# Shaping a minibinder for the tryptophan synthase alpha chain

The starting design is a 63-residue helical minibinder that lies with its second helix against a Bacillota tryptophan synthase alpha chain.

Target sequence: MSHINEAFKNGKALIAFLTTGTPSIEDTVRYVLDMEKAGATLIELGVPFSDPIADGPVIMEADVKALKNGIHLPQVMETVKEIRKHTAIPIVLLTYYNPVFRYPADRFFQEAKEIGIDGVIIPDLPGEEQQEIRPLADENGVDIIQMVAPTSEDRIRSNVKNATGFVYVVSSMGVTGMRGSIQTDLEDIIRVIKETTDTPVAIGFGIHTPKQAKEMAALADGVITGSGVVDIINKEGNKADQDLMDYIGGLKKAIG

Starting binder: GKEFIKKILDGFGFKDANSFFIFFMHLMHVYGFSEEVTEDFQELHEEYRKNDLSLEEVREYLQ

The predicted pose of the binder on its target:
């Protein structure tokens, strides 16, 4: 039921991440449209991380700004409604489990269907713990995106055997980590994933340059850019339009 | 940089090491971290893969 397959339909997917409400909801909506125009095929929209257990870990700069603007899961849902006035681009939410649970979860998935949210990434809820929300997601046509890191082949197979939407491969590699051994590790991981599922594979790591994007796109069905987008918005605030479009456009051109 | 990595590990209540590494790598990807944090994490991750470290062994590595 989700439209995530549209992101992979016409060549390599280009998935762009941004935090909701930075600098404002209106800017977020505009930047999504700018990035779609420039070549993004799917948007990963971040729900600010507000309160992990205890006093919480260091909250990322973008999340702090969004939280000061009062952005929580309900405001992210409203932001998607606003985006949907302009585009059908596939959207996945990046969220912690607790906001979904507290929404509550049945209402969250029903509203996700109504609004047109295609999937969720819940990093603190690994696949074996997804049993409680799986029926709710399935009933409402919302994909739960499975994430994979370099690990044993058996763990990879277990993580992805029931995957839908796309498989999100993460790597420990930063912008300085483009070495032959890293490429070999990713090729092995993707081979195991493709032996296990037909679900498309997208690679996310510190992609900042067209060269990096091209190299990663050659290994997978798509690429995911996160910190590059966040960095531009953090530096430029409400004036990031042209630099975001240039950034995404450069990546899109490189991946074909 | 090990102090930041430990703070993330302790702050989110991970049940196993694999879940922690997936989460941390995703944060690195979406937000970006300093070279020091990145290098320290890469060393830890390499040790994890070589020795199939348990979550407790990961904590011990980080002090």
């Amino acid at each position: 039921m989700s439209h995530i397959n549209e992101a992979f339909k016409n060549g390599k997917a280009l998935i762009a991440f941004l935090t909701t409400g930075t600098p404002s909801i209106e800017d977020t909506v505009r930047y999504v449209l700018d990035m779609e125009k420039a070549g993004a095929t799917l948007i990963e929209l971040g729900v600010p991380f507000s309160d992990p257990i205890a006093d919480g870990p260091v909250i990322m700069e973008a999340d702090v700004k969004a939280l000061k603007n009062g952005i929580h899961l309900p405001q992210v849902m409203e932001t998607v409604k606003e985006i949907r006035k302009h585009t059908a681009i596939p959207i996945v939410l990046l969220t912690y489990y607790n906001p979904v649970f507290r929404y509550p979860a049945d209402r969250f998935f029903q509203e996700a269907k109504e609004i047109g949210i295609d999937g969720v990434i819940i990093p603190d809820l690994p696949g074996e713990e997804q049993q409680e929300i799986r029926p709710l997601a399935d009933e409402n046509g919302v994909d739960i995106i499975q994430m994979v890191a370099p690990t044993s082949e058996d763990r990879i197979r277990s993580n992805v055997k029931n995957a839908t939407g796309f498989v999100y491969v993460v790597s420990s590699m930063g912008v300085t980590g483009m070495r032959g051994s890293i490429q070999t590790d990713l090729e092995d991981i993707i081979r195991v994933i493709k032996e296990t599922t037909d679900t498309p594979v997208a690679i996310g790591f510190g992609i900042h340059t067209p060269k990096q994007a091209k190299e990663m796109a050659a290994l997978a069905d798509g690429v995911i850019t996160g910190s590059g987008v966040v960095d531009i918005i953090n530096k430029e605030g409400n004036k990031a339009d042209q630099d975001l479009m240039d950034y995404i456009g450069g990546l899109k051109k490189a991946i074909g | 940089g090990k102090e930041f990595i430990k703070k993330i590990l302790d702050g989110f209540g991970f049940k196993d090491a694999n879940s922690f590494f997936i989460f941390f790598m995703h944060l690195m990807h979406v937000y970006g971290f300093s070279e020091e944090v990145t290098e320290d994490f890469q060393e830890l991750h390499e040790e994890y893969r070589k020795n199939d470290l348990s979550l407790e062994e990961v904590r011990e590595y980080l002090q």

On that helix, the binder's Ile22, Phe23, Met25, His26 and His29 meet target residues including Tyr96, Met147, Val170 and Phe205. The third helix faces the target's Pro150 and Ser172, while the first touches its Pro52.

All structures and outcomes here are computed, and none has been measured. Each step makes swaps in the template, the best design so far. Swapped residues always belong to the binder.

## S19D and V30T

In the second helix, Ser19 grazes the target's Pro126, and Val30 rests on its Phe17. What is the predicted binding outcome of S19D with V30T?

An improvement, so both enter the template. Asp19 packs against Pro126, despite the target's acidic Glu128 and Glu129 nearby. Thr30, shaped much like valine, keeps the Phe17 contact and a backbone hydrogen bond to the target's Ser227. Either swap could be responsible.

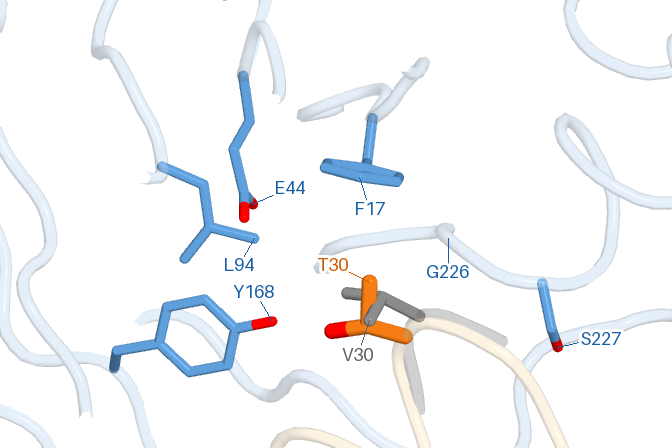
V30T near the target's Phe17 and Ser227, with the old side chain gray, the new one orange and target residues blue. In every panel, a dashed line is a polar contact in that particular model; only those that persist from model to model count as bonds in the text.

## N18E and Q42L

Asn18, in the second helix, touches the target's Thr151 and Arg155. Gln42, in the third, hydrogen-bonds to the backbone of its Ser172. Do N18E and Q42L raise, lower or preserve predicted binding?

They preserve it, and the template stands. Glu18 forms a salt bridge with Arg155 and a hydrogen bond with Thr151, but leucine cannot keep the bond to Ser172. Gain and loss may cancel.

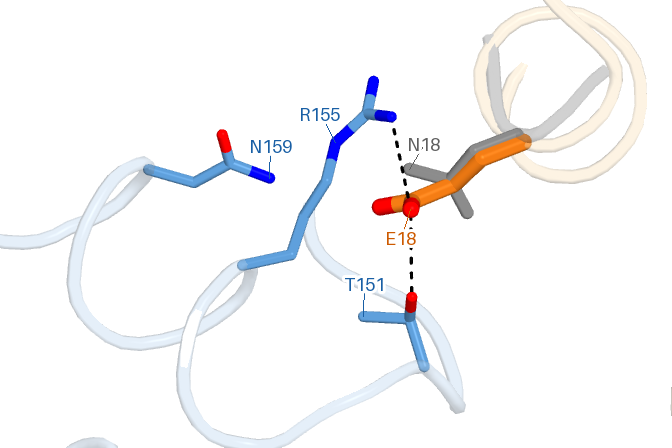
N18E beside the target's Thr151, Arg155 and Asn159.

## M25F and R49M

Met25 lies across the target's Ala149, Pro150 and Val170 through Ser172, while the third helix's Arg49 leans on Pro150. Is the M25F, R49M variant expected to bind worse?

No, better, and it becomes the template. Phe25 covers the same patch, and Met49 reaches the target's Thr151 as well as Pro150. A rigid ring and an uncharged chain plausibly suit this partly nonpolar surface, though neither is tested alone.

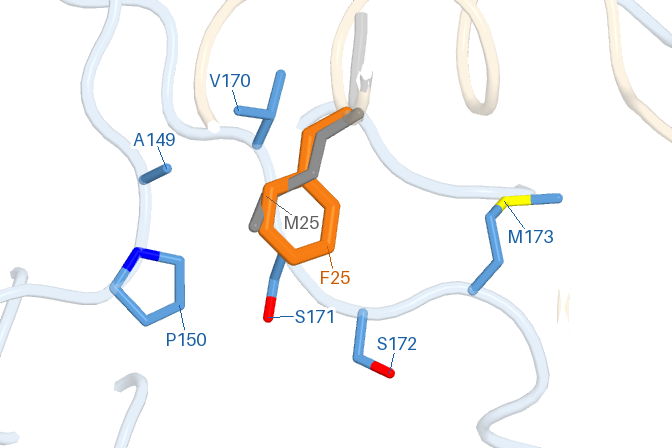
M25F against the target's Ala149, Pro150, Val170 and Ser172.

## F25Q and M49F

Phe25 now spans that patch, with Met49 on the target's Pro150 and Thr151. How does the F25Q, M49F variant compare with the template?

It is predicted to bind more weakly and is dropped. Gln25 hydrogen-bonds to the backbone of the target's Ser172 but leaves Ala149 and Pro150, and the binder shifts. The binder's Phe49 keeps methionine's partners, so lost nonpolar coverage at position 25 is the likelier cause.

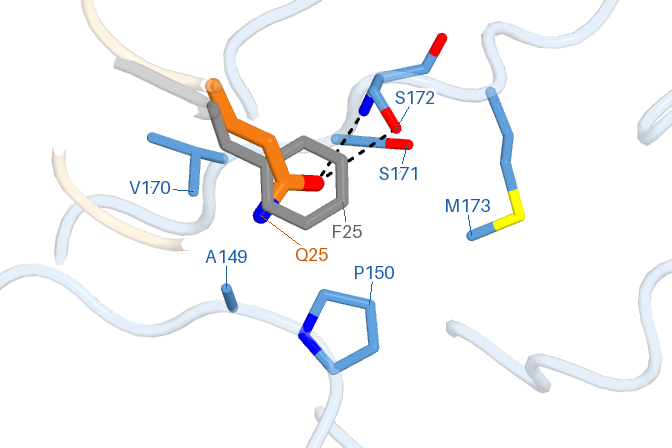
F25Q near the target's Ala149, Pro150, Val170 and Ser172.

## N18R and M28L

Asn18 sits on the target's Thr151, and Met28, farther along the second helix, brushes its Met173. What do N18R and M28L do to modelled binding?

They cause a large reduction, and neither is kept. Arg18 finds the target's Glu128 and Asn159, and Leu28 meets its Ser172, but the pose changes and the binder's His29 loses a hydrogen bond. A long, positive side chain beside the target's Arg155 may be disruptive, although Leu28 could contribute.

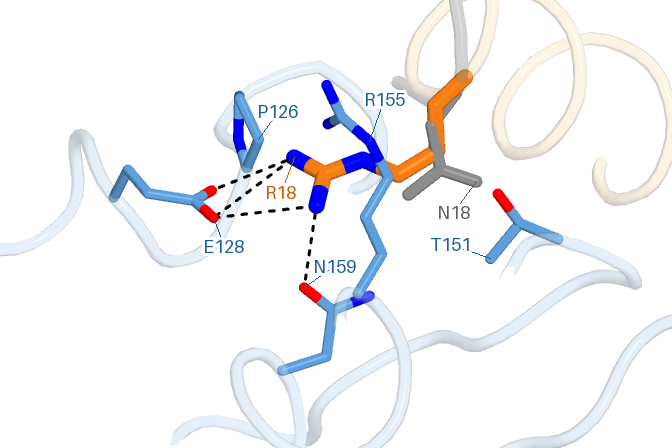
N18R among the target's Glu128, Thr151, Arg155 and Asn159.

## D19R and F23W

Asp19 rests on the target's Pro126, and Phe23, a turn away, on its Tyr96, Pro123 and Asp124. Will D19R and F23W raise, lower or preserve computed binding?

They lower it sharply, so the template stays. Arg19 leaves Pro126 and forms no salt bridge with the nearby glutamates. Trp23 keeps the same neighbors, but the binder's His26 loses its hydrogen bond to Tyr96. The larger ring may crowd this site, though the two effects cannot be separated.

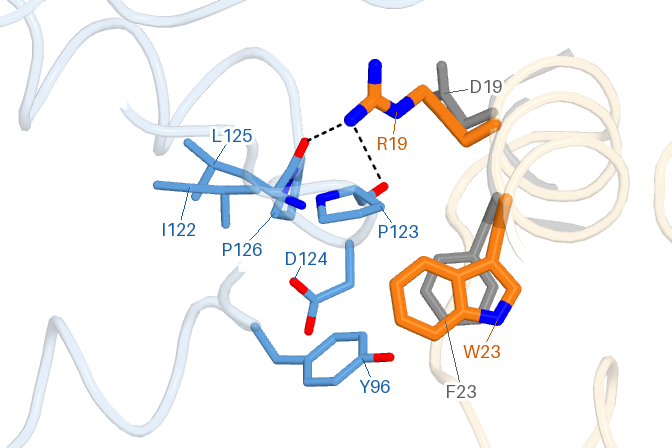
F23W and D19R near the target's Tyr96, Pro123, Asp124 and Pro126.

## F12K, N18G, Y31R and Y48K

The first helix's Phe12 touches the target's Phe49, and Tyr31 its Ile59. Asn18 and Tyr48 both meet its Thr151. Is binding predicted to be worse with F12K, N18G, Y31R and Y48K?

Yes, worse, and all are discarded. Lys12 forms salt bridges with the target's Asp51 and Asp124, and Arg31 with its Asp63, but Gly18 and Lys48 largely abandon Thr151. The new charge pairs apparently fail to repay the lost contacts, and glycine may also loosen the helix.

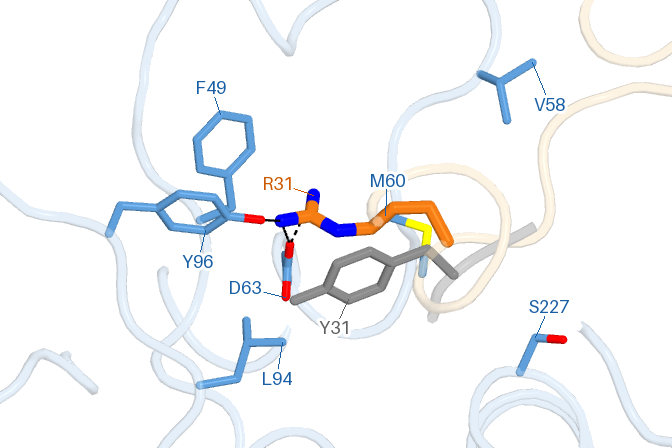
Y31R near the target's Phe49, Met60, Asp63 and Tyr96.

## F4Y and H29N

Phe4, in the first helix, lies against the target's Ile53 and Asp55. His29, in the second, touches its Phe205 and hydrogen-bonds to the backbone of Ser171 and Gly206. How does the F4Y, H29N variant measure up?

It is predicted to bind more tightly and takes over as template. Tyr4 hydrogen-bonds to the backbone of the target's Ala54, and the first helix gains contacts along that stretch. Asn29 keeps the Ser171 bond and fits against the target's Val170 and Phe205. Better seating of either helix could explain the gain.

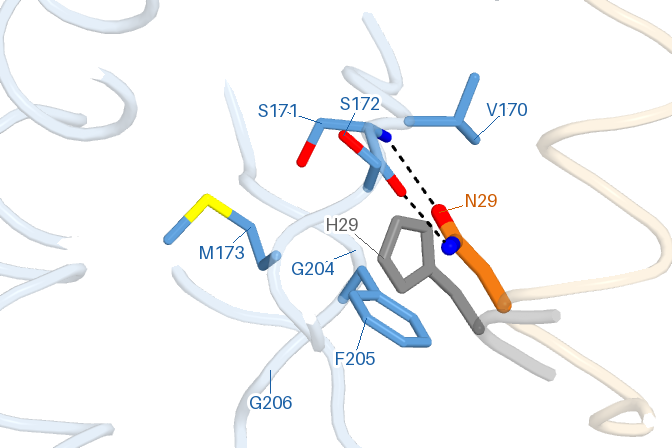
H29N beside the target's Val170, Ser171 and Phe205.

## V37I and Q42N

In the third helix, Val37 has no lasting contact with the target, while Gln42 touches its Ser172. What is the expected effect of V37I and Q42N on binding?

No meaningful shift, so the template is unchanged. Ile37 stays clear of the target, and Asn42 hydrogen-bonds to Ser172. The binder's Tyr31 loses a bond to the target's Tyr96, perhaps offsetting that gain.

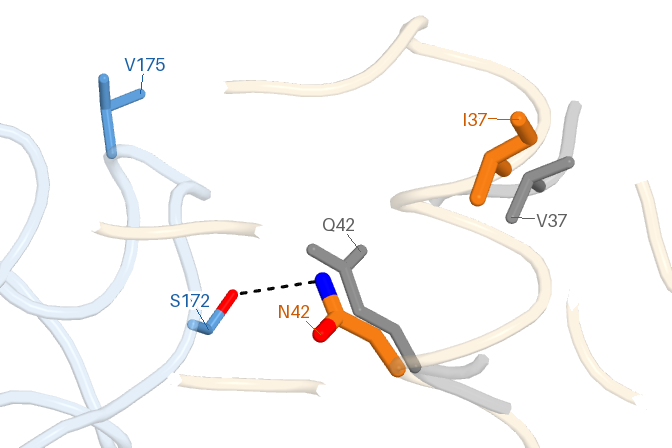
Q42N and V37I, shown with the target's Ser172 and Val175.

## I8V, N18D, D19S and Q42N

Ile8 packs against the target's Ile53 and Ala54, and Asn18 hydrogen-bonds to its Asn159. Asp19 and Gln42 touch its Pro126 and Ser172, respectively. Do I8V, N18D, D19S and Q42N raise, lower or preserve predicted binding?

They lower it and are set aside. Asn42 again bonds to Ser172, but Val8 and Ser19 only skim their partners, and Asp18 loses the target's Thr151 and Asn159. Several modest losses probably add up.

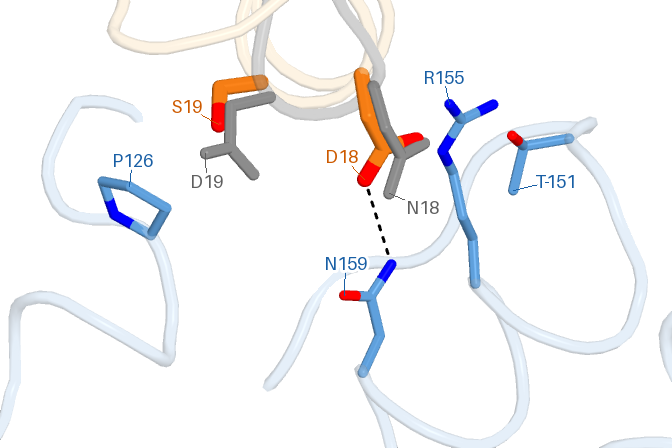
N18D and D19S near the target's Pro126, Thr151, Arg155 and Asn159.

## F33A and H45N

Phe33, in a loop, has no regular partner on the target. The third helix's His45 packs on the target's Pro150 and hydrogen-bonds to its backbone. Should we expect worse binding from F33A and H45N?

No, predicted binding is about equal, and neither is adopted here. Ala33 grazes the target's Pro57, and Asn45 lets go of Pro150. The binder's Asp16 and Asp19 replace its Asp52 in pairing with the target's Arg155, which may compensate.

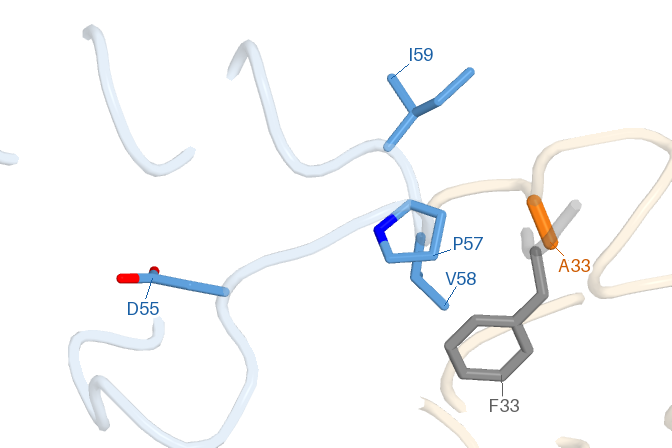
F33A near the target's Pro57 and Val58.

## Q42N and E43K

Gln42 rests against the target's Ser172, while neighboring Glu43 makes no stable contact. How does the Q42N, E43K variant compare?

It is modelled to bind just as the template does, and the template remains. Asn42 makes its bond to Ser172, and Lys43 stays out of contact, which probably explains why reversing the charge matters so little.

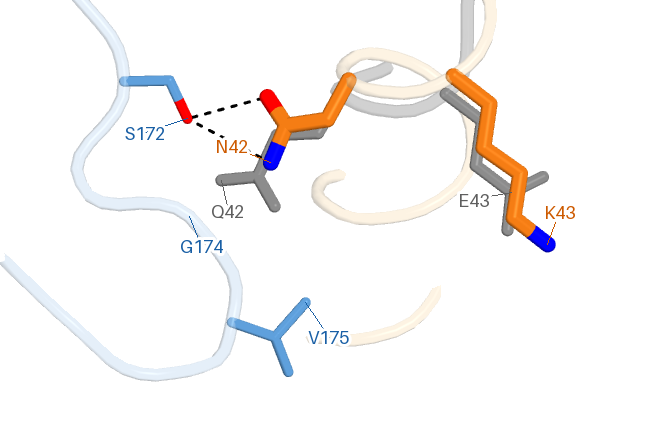
Q42N and E43K, shown with the target's Ser172 and Val175.

## F33A and V37I

Neither Phe33 nor Val37 touches the target consistently. What is the predicted outcome of pairing F33A with V37I?

No meaningful shift in binding, so we keep the template. Ile37 reaches the target's Pro57, Ala33 holds nothing, and a few contacts come and go elsewhere. Both positions seem peripheral.

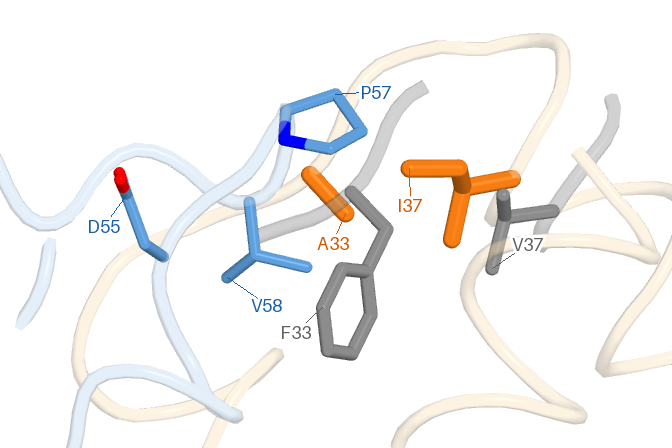
F33A and V37I, shown with the target's Asp55, Pro57 and Val58.

## F12I and F23M

Phe12 nestles against the target's Phe49, Asp51 and Ile53, and Phe23 against its Tyr96, Pro123 and Asp124. Do F12I and F23M raise, lower or preserve modelled binding?

They lower it greatly and are rejected. Ile12 trades its partners for Asp124, and other first-helix contacts slip. Met23 keeps its neighbors, yet the binder's His26 loses its bond to Tyr96, as it did alongside Trp23. Phenylalanine's shape seems to matter at one or both sites, beyond being nonpolar.

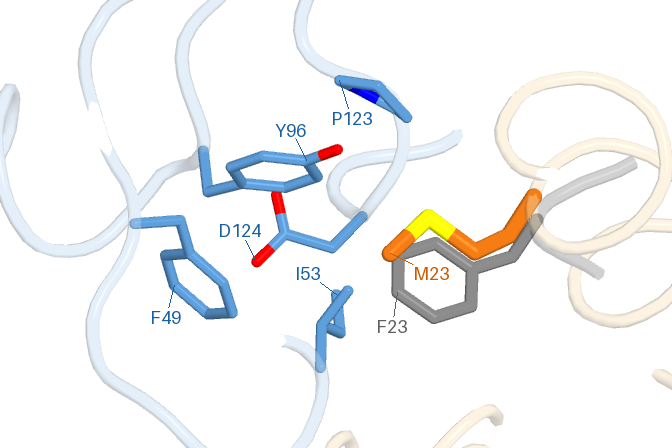
F23M beside the target's Tyr96, Pro123 and Asp124.

## F21Y and L27W

In the second helix, Phe21 just reaches the target's Ala149, and Leu27 touches its Phe49. Is the F21Y, L27W variant predicted to bind worse?

Yes, worse, so it is not carried forward. Tyr21 changes little. Trp27 adds contact with the target's Ala54 and a hydrogen bond to its Tyr96, but the binder's Tyr4 and Ile8 lose Ala54. The bulky ring may be displacing the first helix.

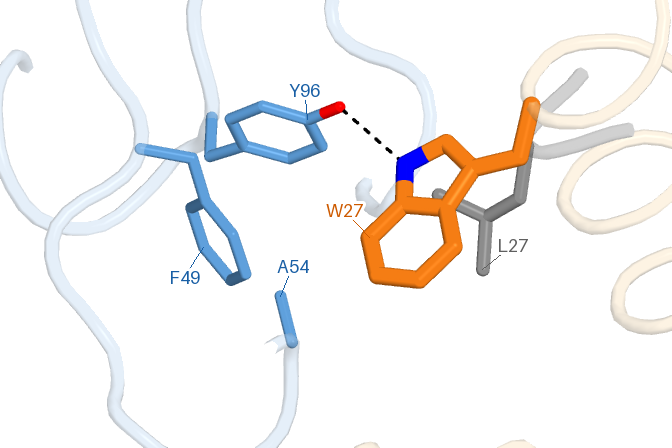
L27W among the target's Phe49, Ala54 and Tyr96.

## D16T, F33A, V37I and Q42N

The loop residues Asp16 and Phe33 have no steady hold on the target, and neither does Val37. Gln42 touches its Ser172. How does a variant with D16T, F33A, V37I and Q42N compare?

It is predicted to bind more tightly, and all four swaps enter the template. Only Asn42 engages the target, bonding to Ser172, while the binder's Lys15 regains contact with the target's Glu129. The other three swaps made little difference in earlier pairs, which points to D16T or the combination. Removing negative charge near an acidic patch might help, but the contacts do not settle it.

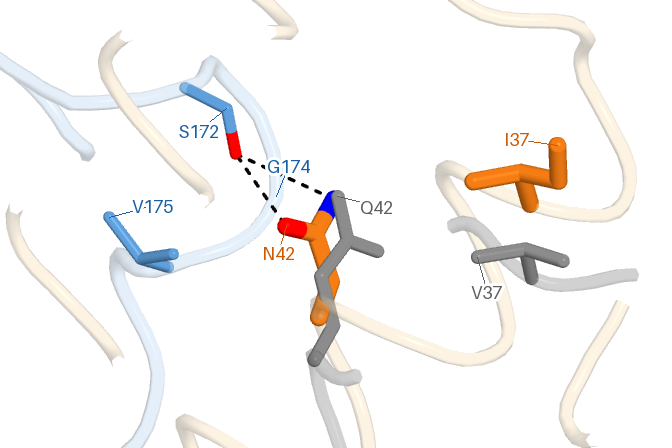
Q42N and V37I, shown with the target's Ser172, Gly174 and Val175.

## I8V and M28I

Ile8 touches the target's Ala54, and Met28 brushes its Ser172. What happens to computed binding with I8V and M28I?

No meaningful shift, and the template holds. Val8 packs on the target's Ile53 instead, and Ile28 loses a contact that was already faint, so little appears to be sacrificed.

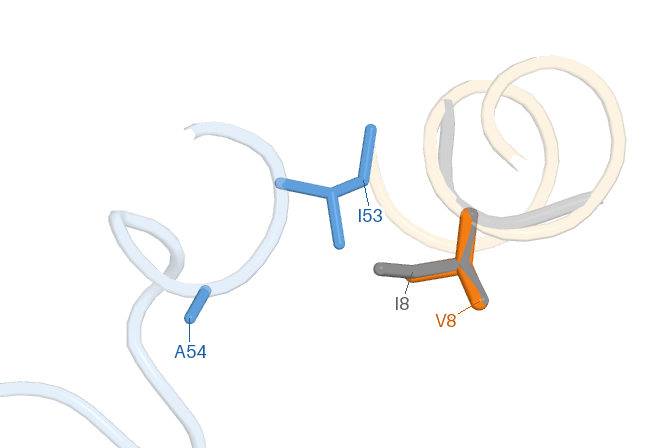
I8V beside the target's Ile53 and Ala54.

## What this target wants

The best design comes from the D16T step and also carries F4Y, S19D, M25F, H29N, V30T, F33A, V37I, Q42N and R49M. It is predicted to bind far better than the start, with a confidently modelled interface.

Final binder: GKEYIKKILDGFGFKTANDFFIFFFHLMNTYGASEEITEDFNELHEEYMKNDLSLEEVREYLQ

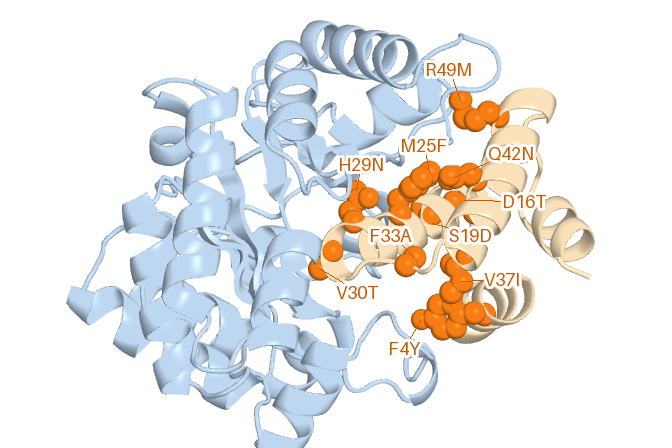
The whole final complex, with the target pale blue, the binder pale orange and side chains that differ from the start as orange spheres.

The predictions favor an interface carried by the binder's second helix, although swaps made in groups leave individual credit uncertain. They prefer phenylalanine at 23, against the target's Tyr96 and Pro123, and at 25, across its Ala149, Pro150 and Val170. Compact polar residues suit the helix's ends, with the binder's Asn18 bonding to the target's Asn159, Asp19 on Pro126, Asn29 bonding to the Ser171 backbone and Thr30 on Phe17. The binder's His26, never swapped, bonds to Tyr96.

On the flanks, the predictions favor aromatic residues at 4 and 12 along the target's Phe49 to Ile59 stretch, and methionine at 49 against its Pro150 and Thr151. Binder positions 33, 37, 42 and 43 look tolerant.

The swaps to be wary of, all seen in designs with weaker predicted binding, include arginine at 18 or 19, tryptophan at 23 or 27, glutamine at 25, and loss of the ring at 12 or 23. Extra salt bridges or hydrogen bonds do not appear to repay disturbed packing.